Q: The target is a PadR family transcriptional regulator: MSKDSPFPGSWQRAMLPMLLLAELSSGQAHGYALSKTLQERGFGPIKGATLYPALAKLEASGFVETRWEEGQGGPGRKVYELSATGQTELNAQRASFEMLVQLVKSAGS

The starting minibinder is: MSERFLRQMKVADEFAEELGDEAVEKELAEIMDAGLATGDEDRAAREMARVMREKAARHPEKAEPLARILRQGQ

Backbone model:
Amino acid sequence: MSKDSPFPGSWQRAMLPMLLLAELSSGQAHGYALSKTLQERGFGPIKGATLYPALAKLEASGFVETRWEEGQGGPGRKVYELSATGQTELNAQRASFEMLVQLVKSAGS
Amino acid sequence: MSERFLRQMKVADEFAEELGDEAVEKELAEIMDAGLATGDEDRAAREMARVMREKAARHPEKAEPLARILRQGQ
């Protein structure tokens, strides 16, 4: 399996916050699980040093909420959940992204 | 988040990639997550370093590249 993303790294970094919100709109998840789900969807490998600062920023902005979940036989884990404000932000970002897609497609006929 | 913790996370990412071992990648990622959850970033950085040293000792065939990677975190 290729380790490379089909997207430039700068796009991956710019889009990662929106993609995290989008995955969380489907349900709560641990950070590692989020990264693996995105990788399976074809967004390429996501490094921990990229993932966790992005999640921390989303939490600091109020777009995700977190709670501690006790582990079974291992360390506990932080569970991420989309907040009401985060859902509103996701909706706005999806709308903005769609506008960008149309702009790109309409340039140069 | 502290710059030392971020640097150690980058070292851990490179370490796991060098090993190509998903179990090690997962273990290190869980320590990163716990460090952010508890706010004890120094402890998380030390724990990542401890785990990496333990795993490196079990892979003498990669001793030099793993040692080089670990030195980046010091």
């Amino acid at each position: 399996m290729s380790k490379d993303s089909p997207f430039p790294g700068s796009w991956q970094r710019a889009m990662l916050p929106m993609l995290l919100l989008a995955e969380l709109s489907s349900g709560q998840a641990h950070g590692y699980a989020l990264s693996k789900t995105l990788q399976e969807r074809g967004f390429g490998p996501i490094k921990g040093a990229t993932l966790y600062p992005a999640l921390a920023k989303l939490e600091a902005s109020g777009f995700v909420e977190t709670r501690w979940e006790e582990g079974q036989g291992g360390p506990g884990r932080k569970v991420y959940e989309l907040s009401a404000t985060g859902q509103t932000e996701l909706n706005a970002q999806r709308a903005s992204f769609e506008m960008l897609v149309q702009l790109v497609k309409s340039a140069g006929s | 988040m502290s710059e030392r913790f971020l640097r150690q996370m980058k070292v851990a990412d490179e370490f796991a990639e060098e090993l190509g071992d998903e179990a090690v990648e997962k273990e290190l990622a869980e320590i990163m997550d716990a460090g952010l959850a508890t706010g004890d970033e120094d402890r998380a950085a030390r724990e990542m370093a401890r785990v990496m040293r333990e795993k490196a000792a079990r892979h003498p065939e990669k001793a030099e590249p793993l040692a080089r990677i670990l030195r980046q975190g010091q």

A: However plausible, all structures and binding effects described here are predictions, not measurements.

Q: Is predicted binding lower or higher after K10Q+E30K+A37I in the binder?

A: Much lower, with no reliable placement on the target. Binder Lys10 originally touches target Ala49, Glu30 pairs with target Arg77, and Ala37 rests against target Trp68 and Lys78. Lys30 might repel that arginine, but no substitution is isolated. The starting sequence remains the template, meaning the best design so far.

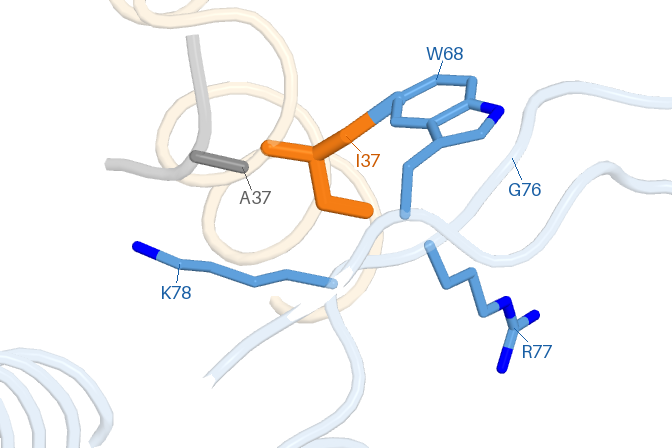
A37I beside target Trp68, Arg77 and Lys78, with the old side chain gray, the new one orange and target residues blue. These views use one predicted model apiece and draw its polar contacts as dashes; a bond that most other predictions lack is treated as absent in the text.

Q: Is L6A+K26V+E30W expected to increase affinity?

A: No; a decrease is expected. Binder Ala6 loses leucine's faint contact with target Ala49 and Pro53, while Val26 still meets target Tyr32. Trp30 lies against target Pro75 and Arg77, which may not repay the lost salt bridge.

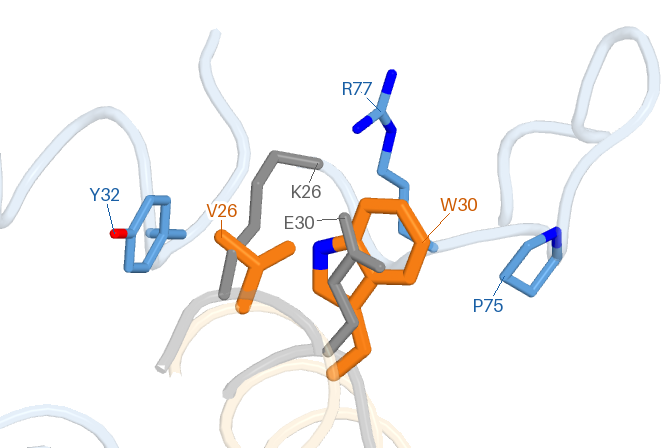
E30W and K26V with target Tyr32, Pro75 and Arg77.

Q: Is E30Q+M32S+D33Y an improvement or a regression over the template?

A: A large predicted regression, leaving the complex uncertain. Together these remove the charge paired with target Arg77, the methionine covering target Gly48 and Tyr52, and the aspartate hydrogen-bonded to target Tyr80. Any of those losses could matter.

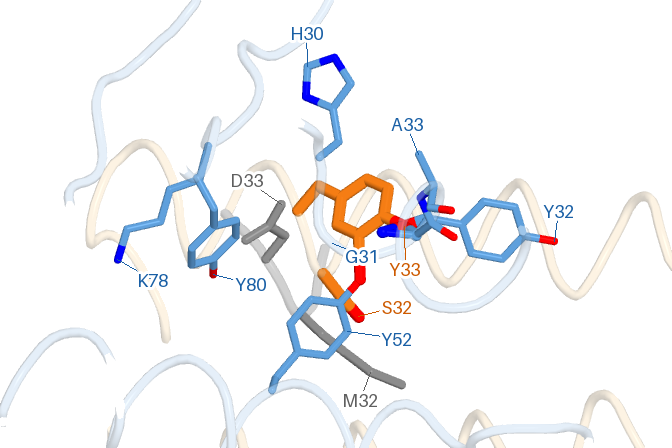
D33Y and M32S near target Tyr32, Tyr52, Lys78 and Tyr80.

Q: If the template acquires E22K+E25L+A37G, which way does modelled binding move?

A: Downward, most likely. Binder positions 22 and 25 lose touch with target Tyr32, and Glu25's salt bridge to target Lys36 disappears. Gly37, lacking alanine's methyl group, only grazes target Trp68, Arg77 and Lys78. Elsewhere, contacts are gained at target Tyr52 and the Tyr32 backbone but lost at Gly48.

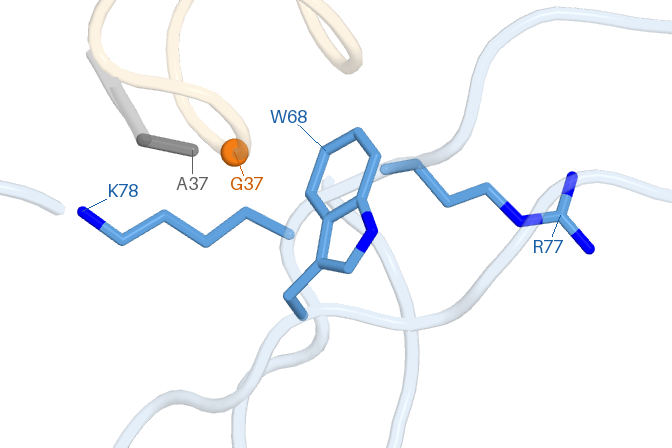
A37G with target Trp68, Arg77 and Lys78.

Q: What is the predicted effect of M1Y on binding?

A: Negative. Methionine and tyrosine both touch target Pro53 from the binder's N-terminus, so the contacts do not explain the decline.

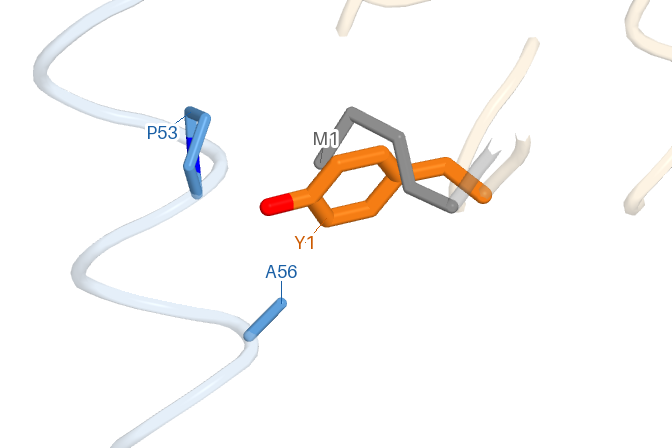
M1Y beside target Pro53 and Ala56.

Q: What happens to binding when the binder carries M32R?

A: It is predicted to deteriorate sharply, and no convincing complex emerges. Met32, on the binder's second helix, lies against target Gly48 and Tyr52. In this template, a charged group may be a poor replacement for that nonpolar contact.

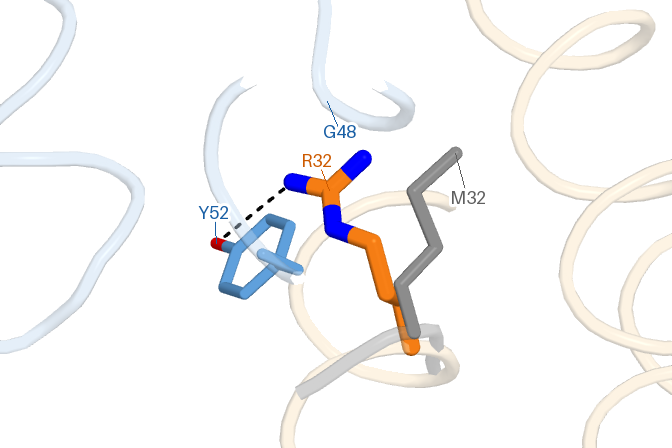
M32R with target Gly48 and Tyr52.

Q: Is computed binding lower or higher after L6W+M9K+A37E?

A: Far lower, without a dependable binding geometry. The design enlarges a peripheral leucine and puts charges where binder Met9 meets target Ala49 and binder Ala37 meets target Trp68 and Lys78. Burying those charges could be costly, though the effects cannot be separated.

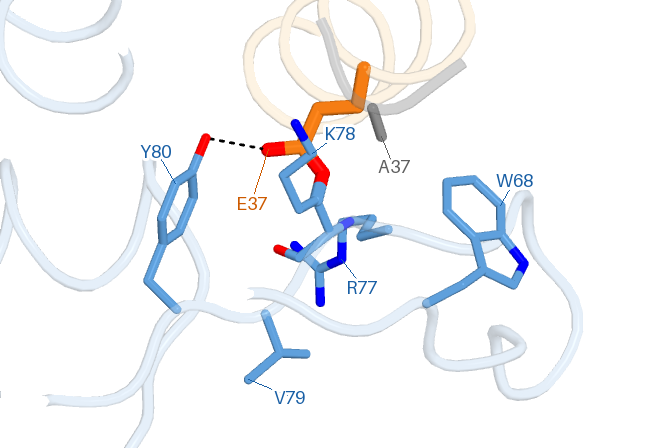
A37E near target Trp68, Arg77, Lys78 and Tyr80.

Q: Is D13Q expected to raise affinity?

A: No; a large decrease is expected, and the binder's placement becomes uncertain. Asp13, on its first helix, hydrogen-bonds to the backbone of target Gly48 and Ala49. A short carboxylate suits exposed amides at the start of a helix, and longer, neutral glutamine probably cannot reproduce that fit.

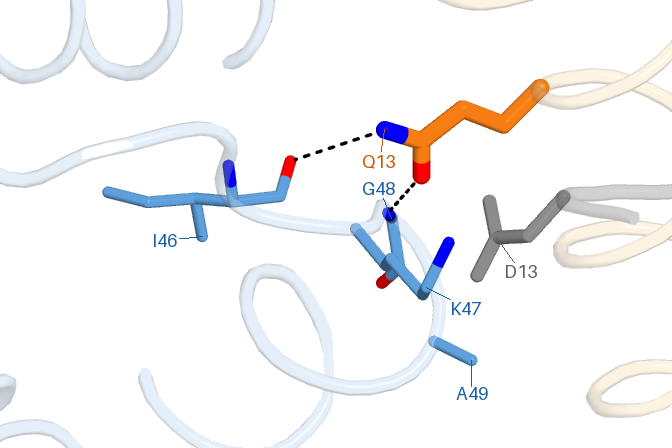
D13Q with target Lys47, Gly48 and Ala49.

Q: In terms of binding, is A34W an improvement or a regression?

A: Neither; it is predicted to perform on par. Binder Ala34 has no consistent partner, whereas tryptophan reaches target Trp68 and Pro75. Binder Ala29 also gains target Tyr52, while Lys10 loses target Ala49. The added surface brings no net benefit, so the template stays.

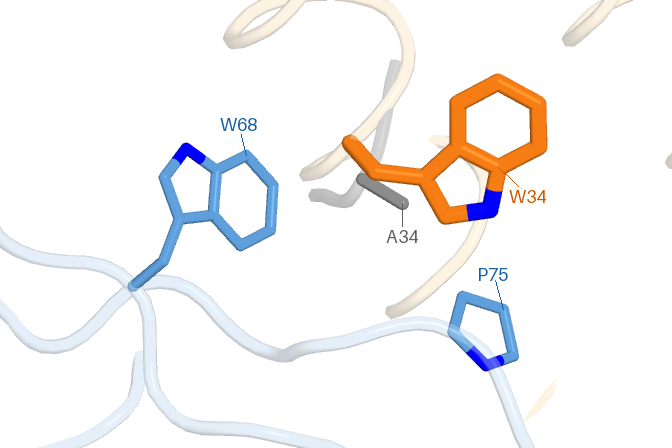
A34W beside target Trp68 and Pro75.

Q: Suppose the template acquires M9R. Where does predicted binding go?

A: Steeply downward, most likely, with no trustworthy arrangement of the pair. Binder Met9 sits against target Ala49, whose methyl group offers nothing to offset a charge, which may explain the drop.

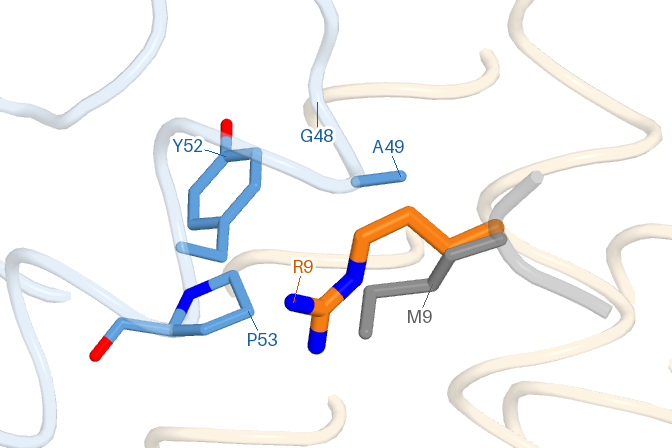
M9R near target Ala49, Tyr52 and Pro53.

Q: What is the computed effect of L6F?

A: Neutral. Binder Leu6 only brushes target Ala49 and Pro53. Phenylalanine makes fuller contact, apparently to little advantage, and is not carried forward.

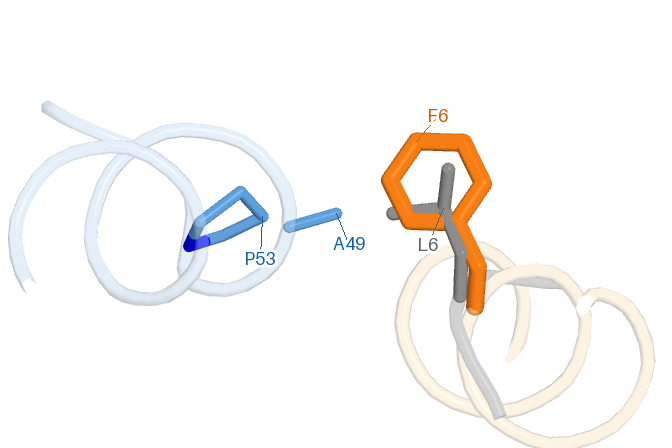
L6F with target Ala49 and Pro53.

Q: What happens to binding with A29F?

A: It is predicted to improve greatly. Ala29, on the binder's second helix, touches only target Tyr32. Phenylalanine also reaches target Lys47, Gly48, Leu51 and Tyr52, and its backbone hydrogen-bonds to Tyr52. The ring seems to fill a tyrosine-flanked pocket that alanine leaves empty. This design becomes the template.

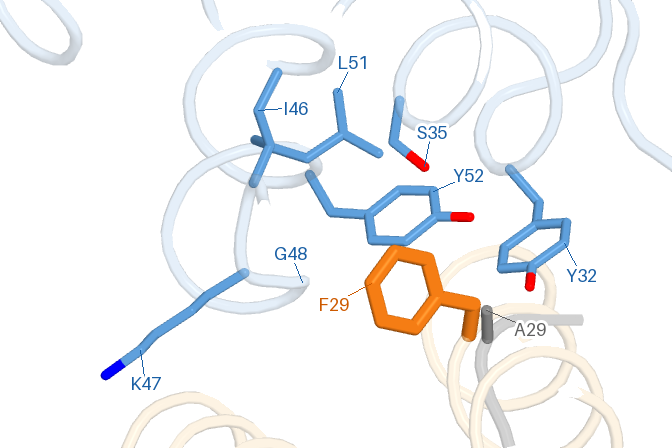
A29F among target Tyr32, Lys47, Gly48, Leu51 and Tyr52.

Q: Is predicted binding lower or higher after M9L?

A: Lower. In this template, binder Met9 spans target Ala49 and Pro53, but leucine keeps only Ala49. Both side chains are hydrophobic, so methionine's reach and flexibility probably matter.

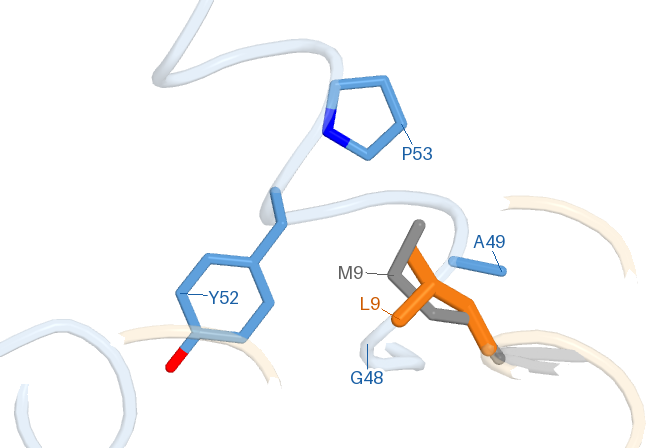
M9L beside target Ala49, Tyr52 and Pro53.

Q: Is E30I+M32R+Q72R expected to increase affinity?

A: Yes, an increase is expected, and all three enter the template. Binder Glu30 by now scarcely reaches target Arg77, whereas Ile30 rests against both Pro75 and Arg77. Binder Arg32 keeps target Tyr52 but loses Gly48, and binder position 72 makes no lasting contact either way.

Elsewhere, binder Met1 and Met9 gain target Tyr52, and Leu6 gains target Ala49. Binder Phe29 loses target Leu51, and Asp33 gives up its packing with target Tyr52 and hydrogen bond to Tyr80. M32R fares badly alone in the starting design, so Phe29 or the accompanying substitutions may make it tolerable. None can take sole credit.

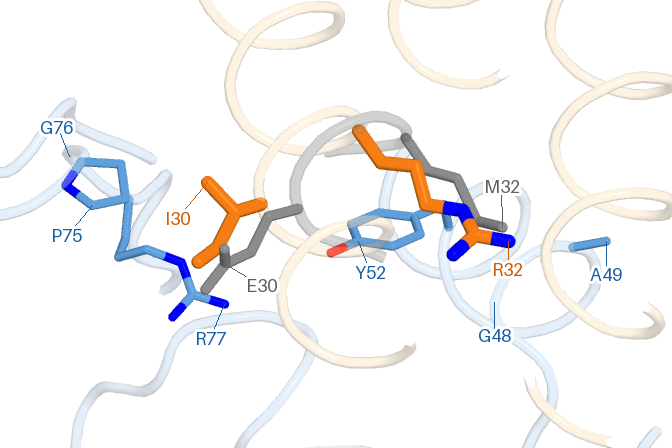
M32R and E30I with target Gly48, Tyr52, Pro75 and Arg77.

Q: Is M9N+K26L+D33Y an improvement or a regression over that template?

A: A large predicted regression, with no settled binding mode. Binder Met9's nonpolar contact with target Ala49 and Tyr52 is at stake, as is Lys26's contact with target Tyr32. Binder Asp33 now forms a salt bridge with target Arg77 and hydrogen bonds to Tyr52 and the Lys78 backbone, a network that bulky, neutral tyrosine is unlikely to preserve.

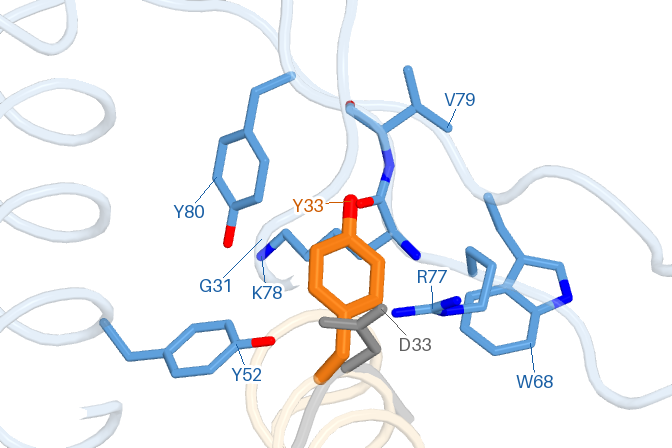
D33Y laid onto the template's pose, near target Tyr52, Arg77, Lys78 and Tyr80.

Q: If the template takes on E25R, which way does modelled binding move?

A: Far downward, most likely. Binder Glu25 lies against target Tyr32 and pairs with Lys36. Arginine instead hydrogen-bonds to target Ser35 and the Ile46 backbone, perhaps pushed away by the lysine's like charge. Binder Glu22 takes over both former partners, apparently without compensating, while Phe29 loses target Gly31 and Asp33 loses its bond to the target's Lys78 backbone.

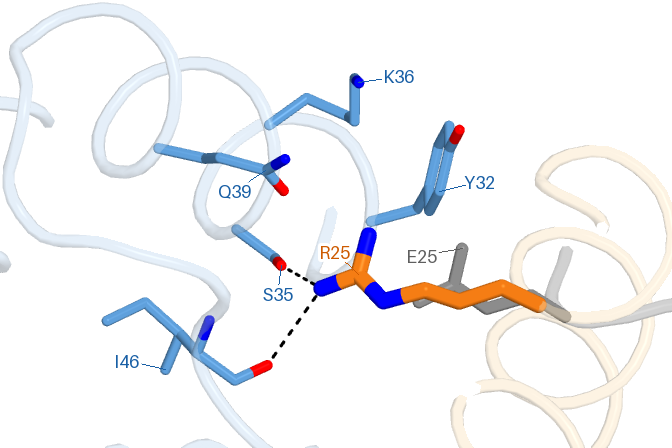
E25R with target Tyr32, Ser35, Lys36 and Ile46.

Q: What is the predicted effect of F29G?

A: Negative, strongly so, and the docking becomes unreliable. Binder Phe29 contacts target Gly31, Tyr32, Ser35, Gly48 and Tyr52. Glycine presumably empties that pocket and may also loosen the binder's helix.

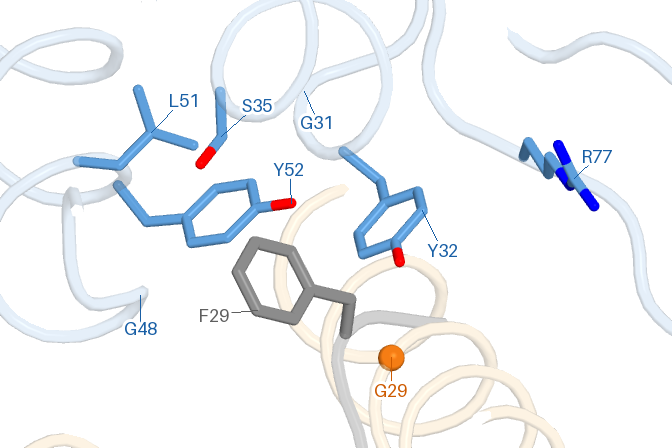
F29G among target Gly31, Tyr32, Ser35, Gly48 and Tyr52.

Q: What happens to binding when the binder carries R32L+D33Q+L36Y?

A: It is expected to deteriorate severely, with no well-defined complex. All three original binder residues contact target Tyr52, and Asp33 also supplies the charge for target Arg77. Crowding the tyrosine or losing the salt bridge could each contribute.

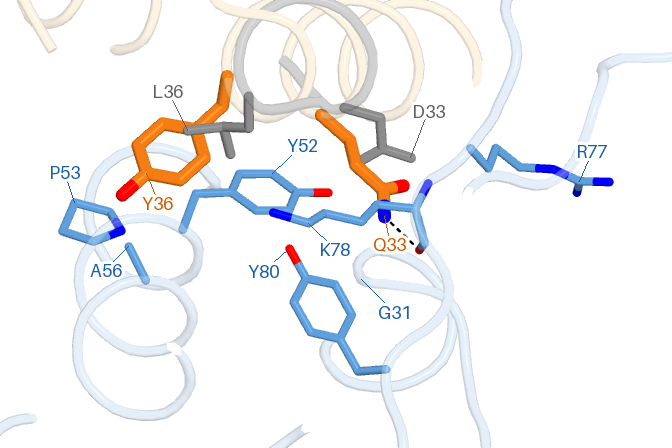
D33Q and L36Y near target Tyr52, Pro53, Arg77 and Lys78.

Q: Is computed binding lower or higher after F29W?

A: Much lower, and the binder finds no clear position. Tryptophan is still aromatic, but its larger ring system probably overfills the space between target Tyr32 and Tyr52.

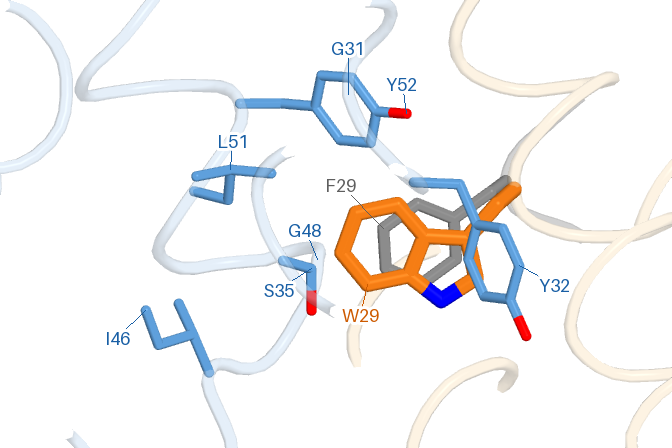
F29W among target Tyr32, Ser35, Gly48, Leu51 and Tyr52.

Q: Which design is best overall?

A: The one carrying A29F+E30I+M32R+Q72R, predicted to bind far better than the start, with a confidently modelled interface: MSERFLRQMKVADEFAEELGDEAVEKELFIIRDAGLATGDEDRAAREMARVMREKAARHPEKAEPLARILRRGQ

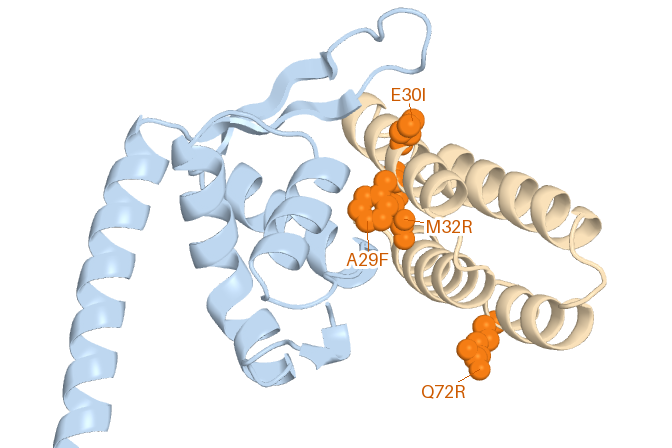
The whole final complex, with the target pale blue, the binder pale orange and side chains that differ from the start as orange spheres.

Q: What does this target want from a binder?

A: Above all, the predictions favor phenylalanine at binder position 29, between target Tyr32 and Tyr52. Alanine and glycine appear too small there, and tryptophan too large. They also favor acidic anchors on the binder: Asp13 for the backbone of target Gly48 and Ala49, Glu25 for target Lys36, and probably Asp33 for target Arg77 and Tyr52, although Asp33 changes only in combinations.

Methionine is preferred at binder positions 1 and 9, over target Ala49, Tyr52 and Pro53. Binder Ile30 and Arg32 are supported only together, alongside Phe29 and Arg72. The predictions argue against positive charge at binder positions 9 and 25, and show no benefit from extra aromatic bulk at 6 or 34.